# Antibody mutations against an SMP-30/Gluconolactonase/LRE-like protein

The target is the SMP-30/Gluconolactonase/LRE-like region domain-containing protein from Phycisphaerales bacterium.

Target sequence: MHDLDFARADPDGTLWLTAWNGLVALREGAQGAWKIDRTIEVDTPARVTRLLGETASAWYLACDPSVVVRAEKR

Starting antibody Fv, numbered sequentially along each chain: VH: EVQLVQSGAEVKKPGESLKISCQAFGYPYNNNWFEWIRQMPGQGLEWIGLILLGKSLINYNENFKGQATLSADKSSSTAYLQWSSLKASDTAMYFCARPSFLSSSFLTRQYWGQGTMVTVSS VL: DVVMTQTPLSLPVTPGEPASISCTSGQSVVDSQGNTWLHWYLQKPGQSPKLLIYKASNRASGVPDRFSGSGSGTDFTLKISRVEAEDVGVYFCSQILFLQRTFGQGTKLEIK

Here is the predicted structure of the unmutated complex.
């Protein structure tokens, strides 16, 4: 496995990566093939820098320079 | 405005190695995703791999493992493709591009470099 | 890897007539949220490929409404309602559900 830079690695093997306007969740599928599991898009002028946490209903994201954004789950 | 500028065309002999570059301008963000794709003359597109600048995520097409090496320099926003022991069949236009992982209008403007023509002939 | 198959590979069209291109993926390109990671690109002669349709049916910025995409699961179609001379080029479908992106063979659209 290559060294990976993640916002967070979940116990179920999901890897969360920050992107400019949200998050990309990756999962390792059969035979080691990595795929997009889901994406979280945030309508913000500020850059998403970190996944802070989650609840059953929301994601909490750090954005530049020091803003926390709550993104609802569906 | 995001712009990807690739290094100039190269003429190589079989057995030589290649190192080409792709520099991003207007692109000062963390977690910058780049991919490399090649196109042999008159043929379709072949994905080579992707790299996240400033991070250690690198993913290769299995067909090119052992030949292609991706690297990056975050401080200059530059991605590199190295190719070992070139063959005539590696003659192709080599593109860098930014993958579209998200559907926002910002990311639907996927950006491609101008291409680097690499000709391998004796 | 996910094999992408396009038909036809060569598409001569009379200007003003419709055109249709088929793309089939070897497995589903739908994520856990129901998003379809199937994109269409147009490569005009001498240019880099440009995004035409993203997520199966969404036109990229600046793409005329005569272009439309449809399909689900593994079977996808790109349609041009009335072909114009500027539409000449090679059309590629591509999936990016898996990080190892794969492309169809390309369909060369020509004016006859």
């Amino acid at each position: 496995m290559h060294d990976l830079d993640f916002a967070r690695a979940d116990p179920d093997g999901t890897l969360w990566l920050t992107a400019w306007n949200g998050l990309v969740a990756l999962r390792e599928g059969a035979q080691g093939a990595w795929k997009i599991d889901r994406t979280i898009e945030v309508d913000t002028p500020a850059r998403v820098t970190r996944l802070l946490g989650e609840t059953a209903s929301a994601w909490y994201l750090a954005c530049d320079p020091s803003v926390v954004v709550r993104a609802e789950k569906r | 405005e995001v712009q990807l500028v690739q290094s100039g065309a190269e003429v190589k002999k079989p057995g030589e190695s290649l190192k080409i570059s792709c520099q991003a301008f207007g692109y000062p963000y963390n977690n910058n995703w780049f991919e490399w794709i090649r196109q042999m003359p008159g043929q379709g597109l072949e994905w080579i791999g992707l790299i996240l600048l400033g991070k250690s995520l690198i993913n290769y097409n299995e067909n090119f493992k052992g030949q292609a090496t991706l690297s990056a320099d975050k401080s200059s926003s530059t991605a590199y493709l190295q190719w070992s022991s070139l063959k005539a069949s590696d003659t192709a236009m080599y593109f860098c591009a930014r993958p579209s992982f998200l559907s926002s209008s910002f990311l639907t403007r996927q950006y491609w470099g101008q291409g680097t023509m690499v000709t391998v002939s004796s | 890897d996910v094999v992408m198959t396009q038909t036809p590979l060569s598409l001569p069209v009379t200007p003003g007539e419709p055109a249709s291109i088929s793309c089939t993926s070897g497995q589903s390109v739908v994520d856990s949220q129901g998003n379809t990671w199937l994109h269409w690109y147009l490569q005009k002669p001498g240019q880099s490929p440009k995004l035409l349709i993203y997520k199966a049916s969404n036109r990229a910025s600046g793409v005329p409404d005569r272009f439309s995409g449809s399909g689900s699961g593994t079977d996808f179609t790109l349609k041009i309602s009335r072909v114009e001379a500027e539409d000449v080029g090679v059309y590629f479908c591509s999936q990016i559900l898996f990080l190892q992106r794969t492309f169809g063979q390309g369909t060369k659209l020509e004016i006859k």

All structures and binding changes here are computed from modelled interfaces, not measured.

## Variant 1

Would asparagine in place of heavy Tyr29, with threonine, lysine and proline in place of light Ser32, Trp37 and Leu99, count as affinity maturation?

Prediction: No, it erodes affinity severely.

Originally, heavy Tyr29 rests against target Trp20, light Trp37 covers target Ile36 and Thr39, and light Ser32 and Leu99 form backbone hydrogen bonds with target Asp37 and Trp34. The variant cannot be placed reliably. Proline lacks an amide hydrogen and may disrupt that pairing, though any of the mutations could contribute.

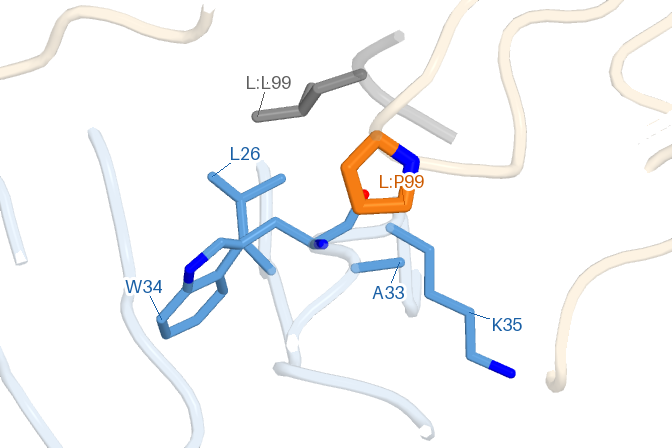
Proline (orange) in place of light Leu99 (gray), overlaid on the earlier pose beside target Leu26 and Trp34 (blue). In every panel, a dashed line is a polar contact in that particular model; the description keeps to bonds found in a majority of the models.

## Variant 2

What would you expect from aspartate and isoleucine in place of heavy Leu52 and Phe101?

Prediction: Expect roughly unchanged binding.

In a shifted pose, heavy Ile101 meets target Trp20 and Asn21, and its CDR-H3 loop gains further packing. Heavy Asp52, however, approaches target Asp5, and repulsion may cancel those gains.

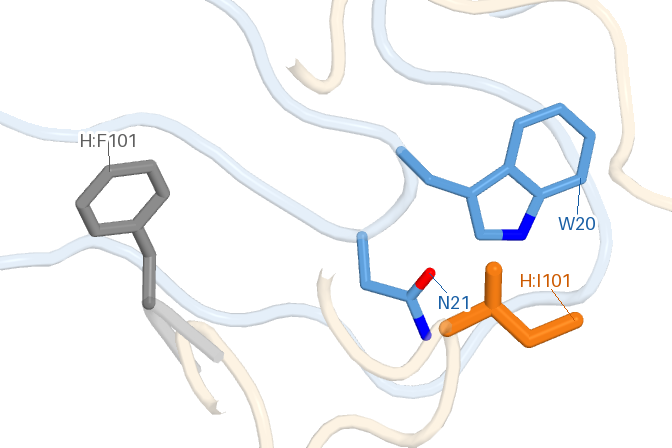
Isoleucine in place of heavy Phe101, beside target Trp20 and Asn21.

## Variant 3

Is binding preserved with threonine in place of heavy Ile58 and tyrosine in place of light Phe98?

Prediction: Yes, essentially preserved.

Either ring at light 98 lies against target Ala33 and Lys35, while neither residue at heavy 58 holds a contact. A shift brings heavy Leu102 onto target Ala19 and Gly22 without evident benefit.

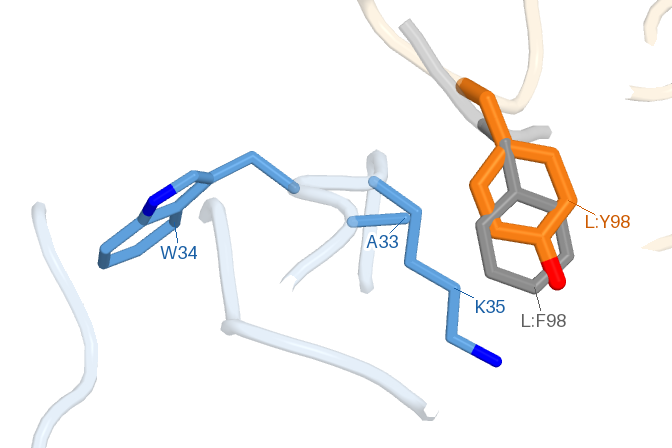
Tyrosine in place of light Phe98, beside target Ala33 and Lys35.

## Variant 4

Would you expect arginine and proline in place of heavy Lys55 and Ser103 to help engage the target?

Prediction: No, engagement seems unaffected.

Arginine loses the lysine's salt bridge to target Asp5. Proline settles against target Glu41, which serine only grazes, perhaps compensating.

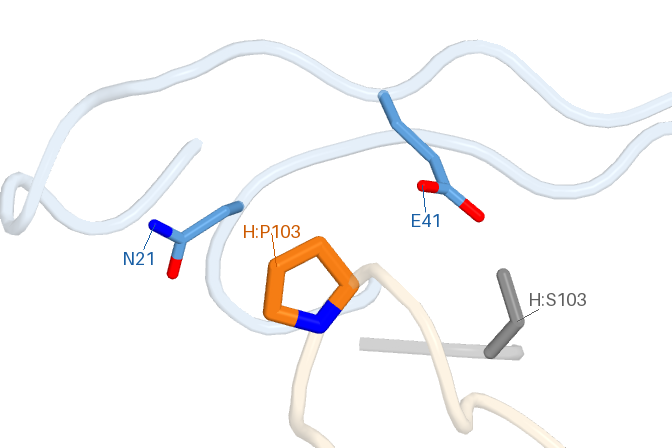
Proline in place of heavy Ser103, beside target Asn21 and Glu41.

## Variant 5

What happens with phenylalanine and glycine in place of heavy Tyr29 and Ser56, and tyrosine in place of light Phe98?

Prediction: Binding probably stays level.

Heavy 29 leaves target Trp20, suggesting that this contact is dispensable here. Heavy 56 remains unengaged, and light 98 keeps its packing.

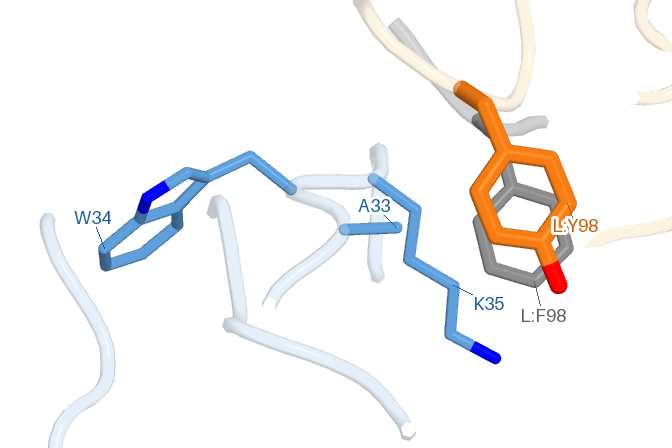
Tyrosine in place of light Phe98, near target Ala33, Trp34 and Lys35.

## Variant 6

Do histidine, lysine and asparagine in place of heavy Ser56, Leu102 and Ser104, with tyrosine in place of light Leu99, raise, lower or preserve binding?

Prediction: They lower it sharply.

No dependable complex emerges. The replaced heavy residues contribute little contact, whereas light Leu99 nestles against target Leu26 and Trp34. Tyrosine may fit poorly there, although it is not tested alone.

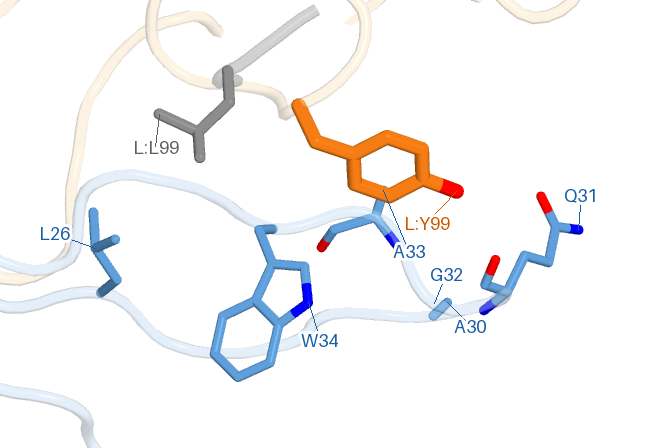
Tyrosine in place of light Leu99, overlaid on the earlier pose near target Leu26 and Trp34.

## Variant 7

Would arginine and methionine in place of heavy Tyr29 and Leu57, with tryptophan in place of light Phe98, mature affinity?

Prediction: No, affinity stays flat.

As the pose moves, heavy 29 trades target Trp20 for Thr49, heavy Met57 reaches target Leu15 and Trp34, and light Lys55 pairs with target Glu41. Light Trp98 retains target Ala33 and Lys35, suggesting room for various aromatic rings.

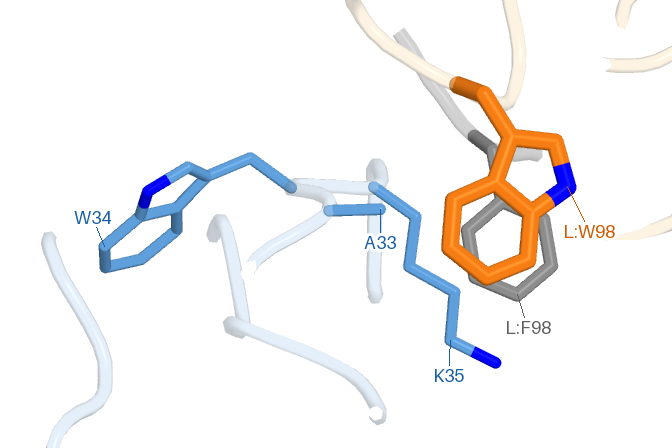
Tryptophan in place of light Phe98, beside target Ala33 and Lys35.

## Variant 8

What would you expect from methionine in place of heavy Tyr29, with asparagine, alanine and tyrosine in place of light Asp31, Leu97 and Leu99?

Prediction: Expect much weaker binding, most likely.

Beforehand, light Leu97 and Leu99 in CDR-L3 grip target Ile36 and Trp34 through both backbone and side chain. Shrinking one and enlarging the other plausibly loosens this strand pairing, but the variant's pose is too uncertain to tell.

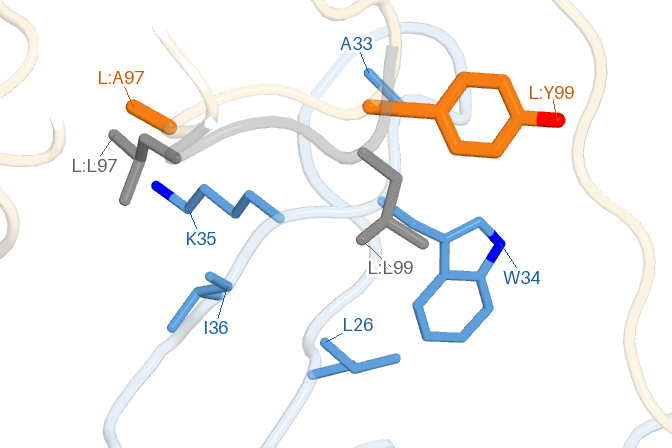
Alanine and tyrosine in place of light Leu97 and Leu99, overlaid on the earlier pose near target Trp34 and Ile36.

## Variant 9

Is binding preserved with tryptophan, asparagine and isoleucine in place of heavy Tyr29, Ile58 and Phe106, and tyrosine in place of light Leu99?

Prediction: No, it's greatly reduced.

The variant has no trustworthy placement. Heavy Ile58 and Phe106 have no lasting contacts to lose, and heavy 29 has tolerated other replacements, so suspicion falls on disturbing light Leu99 beside target Trp34.

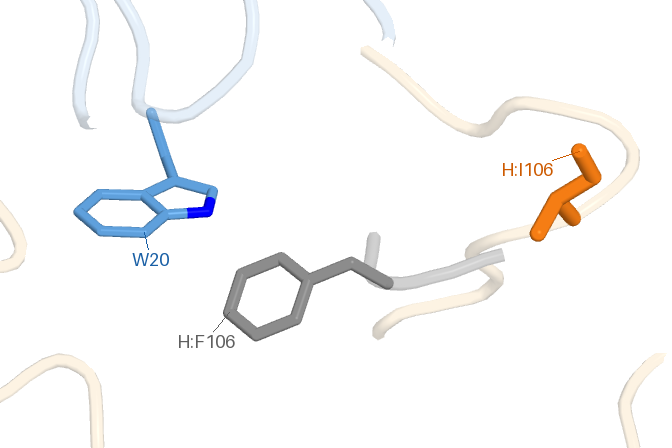
Isoleucine in place of heavy Phe106, overlaid on the earlier pose near target Trp20.

## Variant 10

Would asparagine in place of heavy Ser104 and threonine in place of light Ile96 help engagement?

Prediction: No, engagement seems unaffected.

Asparagine sits more closely against target Asn21 than serine does, and light 96 still only brushes target Ile36. The starting antibody remains the best design so far.

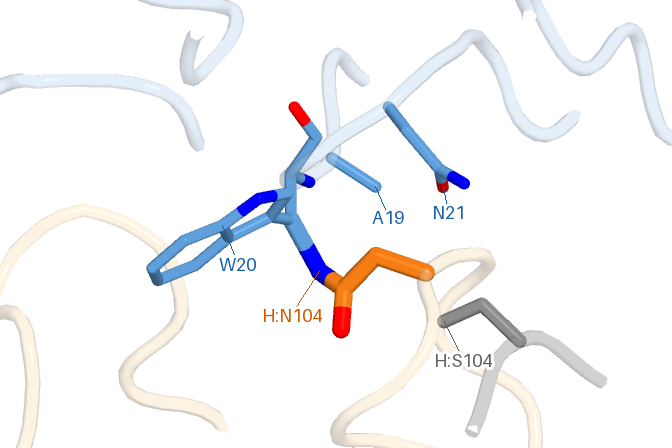
Asparagine in place of heavy Ser104, beside target Trp20 and Asn21.

## Variant 11

What happens with aspartate, arginine and valine in place of heavy Asn31, Leu102 and Ser103, and tyrosine in place of light Phe98?

Prediction: Binding probably improves.

Where serine only skims target Glu41, heavy Val103 lies against target Asn21, Gly22, Thr39 and Glu41, adding a backbone hydrogen bond to that asparagine. Its branched side chain may fill this patch better. Heavy Arg102 also engages target Asn21, and heavy Phe101 gains target Trp20. Heavy Asp31 holds no contact and light 98 packs as before, so CDR-H3 seems the likeliest contributor. All four mutations carry forward.

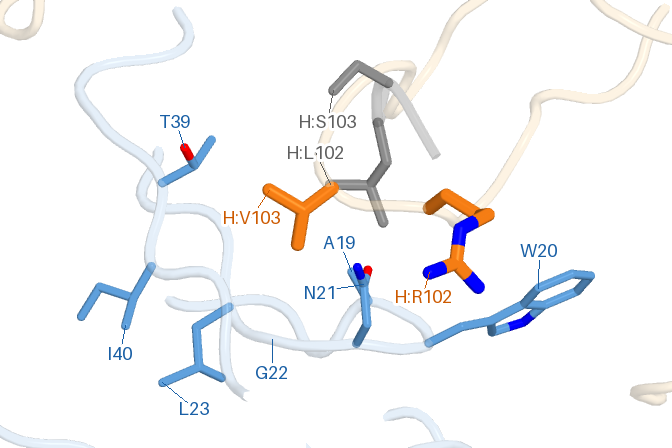
Arginine and valine in place of heavy Leu102 and Ser103, near target Asn21, Gly22 and Thr39.

## Variant 12

Does asparagine in place of heavy Leu53, with glutamate, glycine and phenylalanine in place of light Asp31, Ser32 and Leu97, raise, lower or preserve binding?

Prediction: It lowers it.

In CDR-L1, light 31 and 32 lose their packing and hydrogen bonding with target Asp37. Heavy 53 swaps packing against target Asp5 and Phe6 for a hydrogen bond to target Leu4. These losses may explain the decline, since light Phe97 still holds target Ile36.

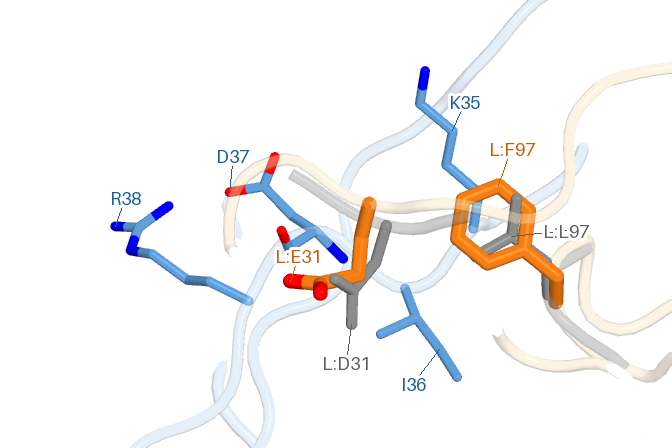
Glutamate and phenylalanine in place of light Asp31 and Leu97, near target Ile36 and Asp37.

## Variant 13

Would alanine in place of heavy Pro28, with leucine, valine and arginine in place of light Ser32, Ile96 and Tyr98, mature affinity?

Prediction: No, it erodes affinity.

Heavy 28 lets go of target Trp20, light Leu32 forfeits the hydrogen bonds to target Asp37, and light Arg98 merely grazes target Ala33 and Lys35. Arginine may suit that positively charged neighbourhood less than a ring does.

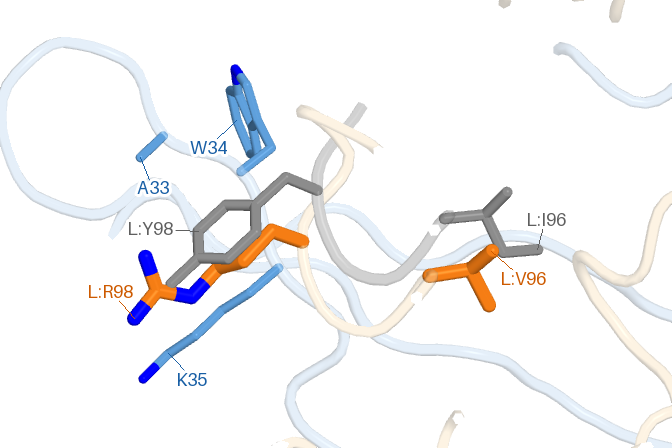
Valine and arginine in place of light Ile96 and Tyr98, with target Ala33 and Lys35.

## Variant 14

What would you expect from valine and tryptophan in place of heavy Tyr29 and Phe101, with asparagine in place of light Asp31?

Prediction: Weaker binding is likely.

Both heavy positions stop packing against target Trp20, though the backbone bond from heavy 101 survives. Light Asn31 adds a hydrogen bond to target Asp37, but light Ser32 and Leu97 lose packing nearby. The losses apparently outweigh the gains.

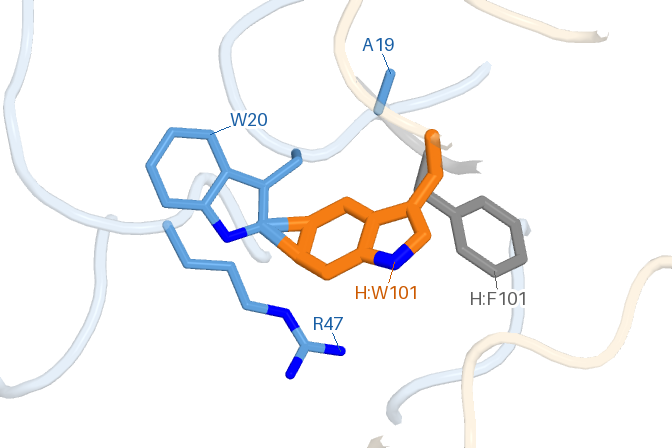
Tryptophan in place of heavy Phe101, near target Trp20 and Arg47.

## Variant 15

Is binding preserved with isoleucine in place of heavy Phe101 and asparagine in place of light Ser32?

Prediction: Yes, essentially preserved.

Hydrophobic isoleucine keeps both the packing and the backbone bond with target Trp20. Polar asparagine, unlike glycine or leucine earlier, maintains hydrogen bonding with target Asp37. Variant 11 remains the best design so far.

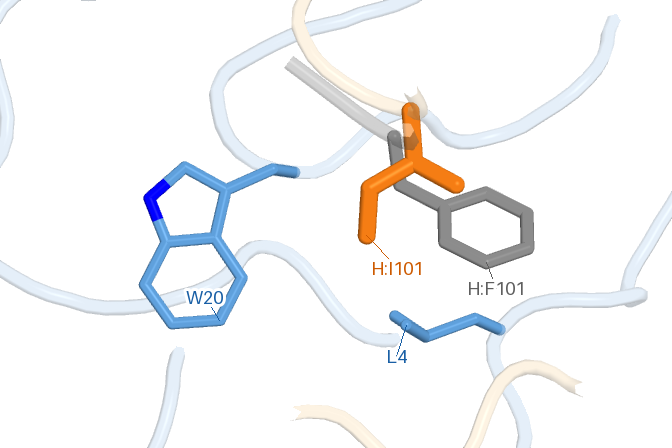
Isoleucine in place of heavy Phe101, near target Leu4 and Trp20.

## Variant 16

Would tyrosine and lysine in place of heavy Leu52 and Leu57 help engagement?

Prediction: Yes, they should help.

In CDR-H2, previously unengaged heavy 57 now reaches target Asp3, whose charge suits lysine, while heavy Lys74 loses its salt bridge there. Heavy Tyr52 makes no consistent contact. The pose adjusts, bringing light Leu97 against target Lys35 and light Leu99 against target Met1, so the benefit may be partly indirect. Both mutations carry forward.

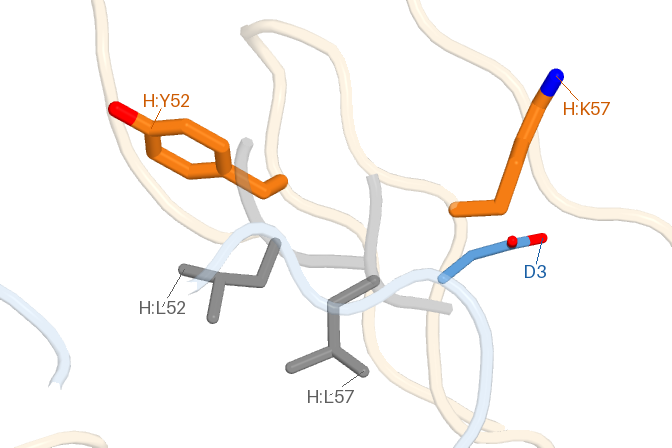
Tyrosine and lysine in place of heavy Leu52 and Leu57, with target Asp3.

## Variant 17

What happens with arginine, leucine and isoleucine in place of light Ile96, Tyr98 and Leu99?

Prediction: Binding probably deteriorates drastically.

This CDR-L3 stretch normally follows the target strand from Ala33 to Ile36, but the variant finds no convincing pose. Added charge, a lost ring or branching near the backbone could each upset the pairing.

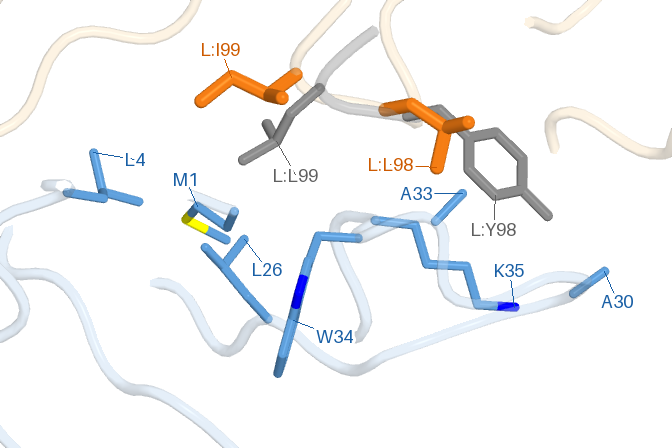
Leucine and isoleucine in place of light Tyr98 and Leu99, overlaid on the earlier pose near target Trp34 and Lys35.

## Variant 18

Do aspartate and threonine in place of heavy Tyr52 and Ile58, with serine in place of light Ile96, raise, lower or preserve binding?

Prediction: They raise it.

These positions touch the target faintly at most, before and after, so their own contacts do not explain the result. Smaller side chains may let CDR-H1 settle: heavy Pro28 and Asn32 gain packing and a hydrogen bond, respectively, with target Trp20, and heavy Trp33 meets target Met1. All three mutations are kept.

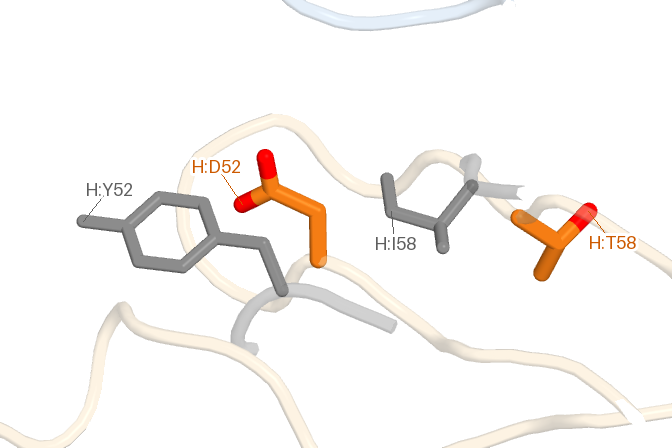
Aspartate and threonine in place of heavy Tyr52 and Ile58, with no target residue near enough to show.

## The best design overall

Variant 18 is predicted to bind far better than the start, with a confidently modelled interface. It carries heavy Asp31, Asp52, Lys57, Thr58, Arg102 and Val103, plus light Ser96 and Tyr98.

Final sequence: VH: EVQLVQSGAEVKKPGESLKISCQAFGYPYNDNWFEWIRQMPGQGLEWIGLIDLGKSKTNYNENFKGQATLSADKSSSTAYLQWSSLKASDTAMYFCARPSFRVSSFLTRQYWGQGTMVTVSS VL: DVVMTQTPLSLPVTPGEPASISCTSGQSVVDSQGNTWLHWYLQKPGQSPKLLIYKASNRASGVPDRFSGSGSGTDFTLKISRVEAEDVGVYFCSQSLYLQRTFGQGTKLEIK

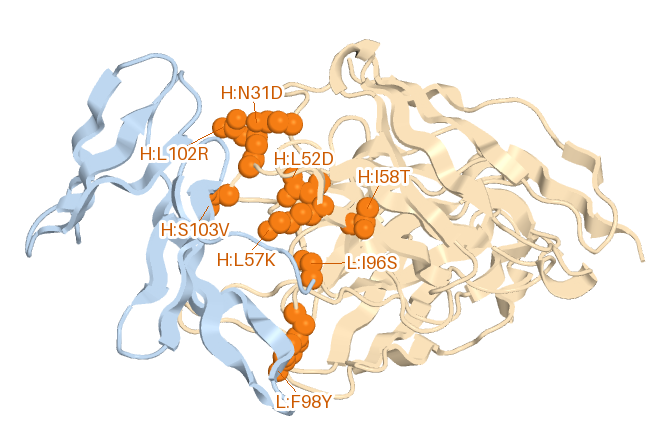
The final complex, with the target pale blue, the binder pale orange and mutated side chains as orange spheres.

## What does this target want from a binder?

The predictions favor a light chain that pairs its backbone with the target strand at Trp34, Ile36 and Asp37. That suggests leucine at light 99, an aromatic ring at 98, a sizeable hydrophobic residue at 97, and serine or asparagine at 32.

On the heavy chain, they favor surrounding target Trp20 with Pro28, Tyr29 and phenylalanine or isoleucine at 101, while heavy Arg102 and Val103 cover target Asn21. Complementary charges also appear: heavy Lys57 meets target Asp3, and heavy Asp31 ultimately forms a salt bridge with target Arg47.

Above all, the predictions discourage replacing light Leu99, a feature of every severe loss. Glycine or leucine at light 32, arginine at light 98 and stripping the packing from target Trp20 also look unfavorable. Because the mutations always come in groups, each preference remains an inference.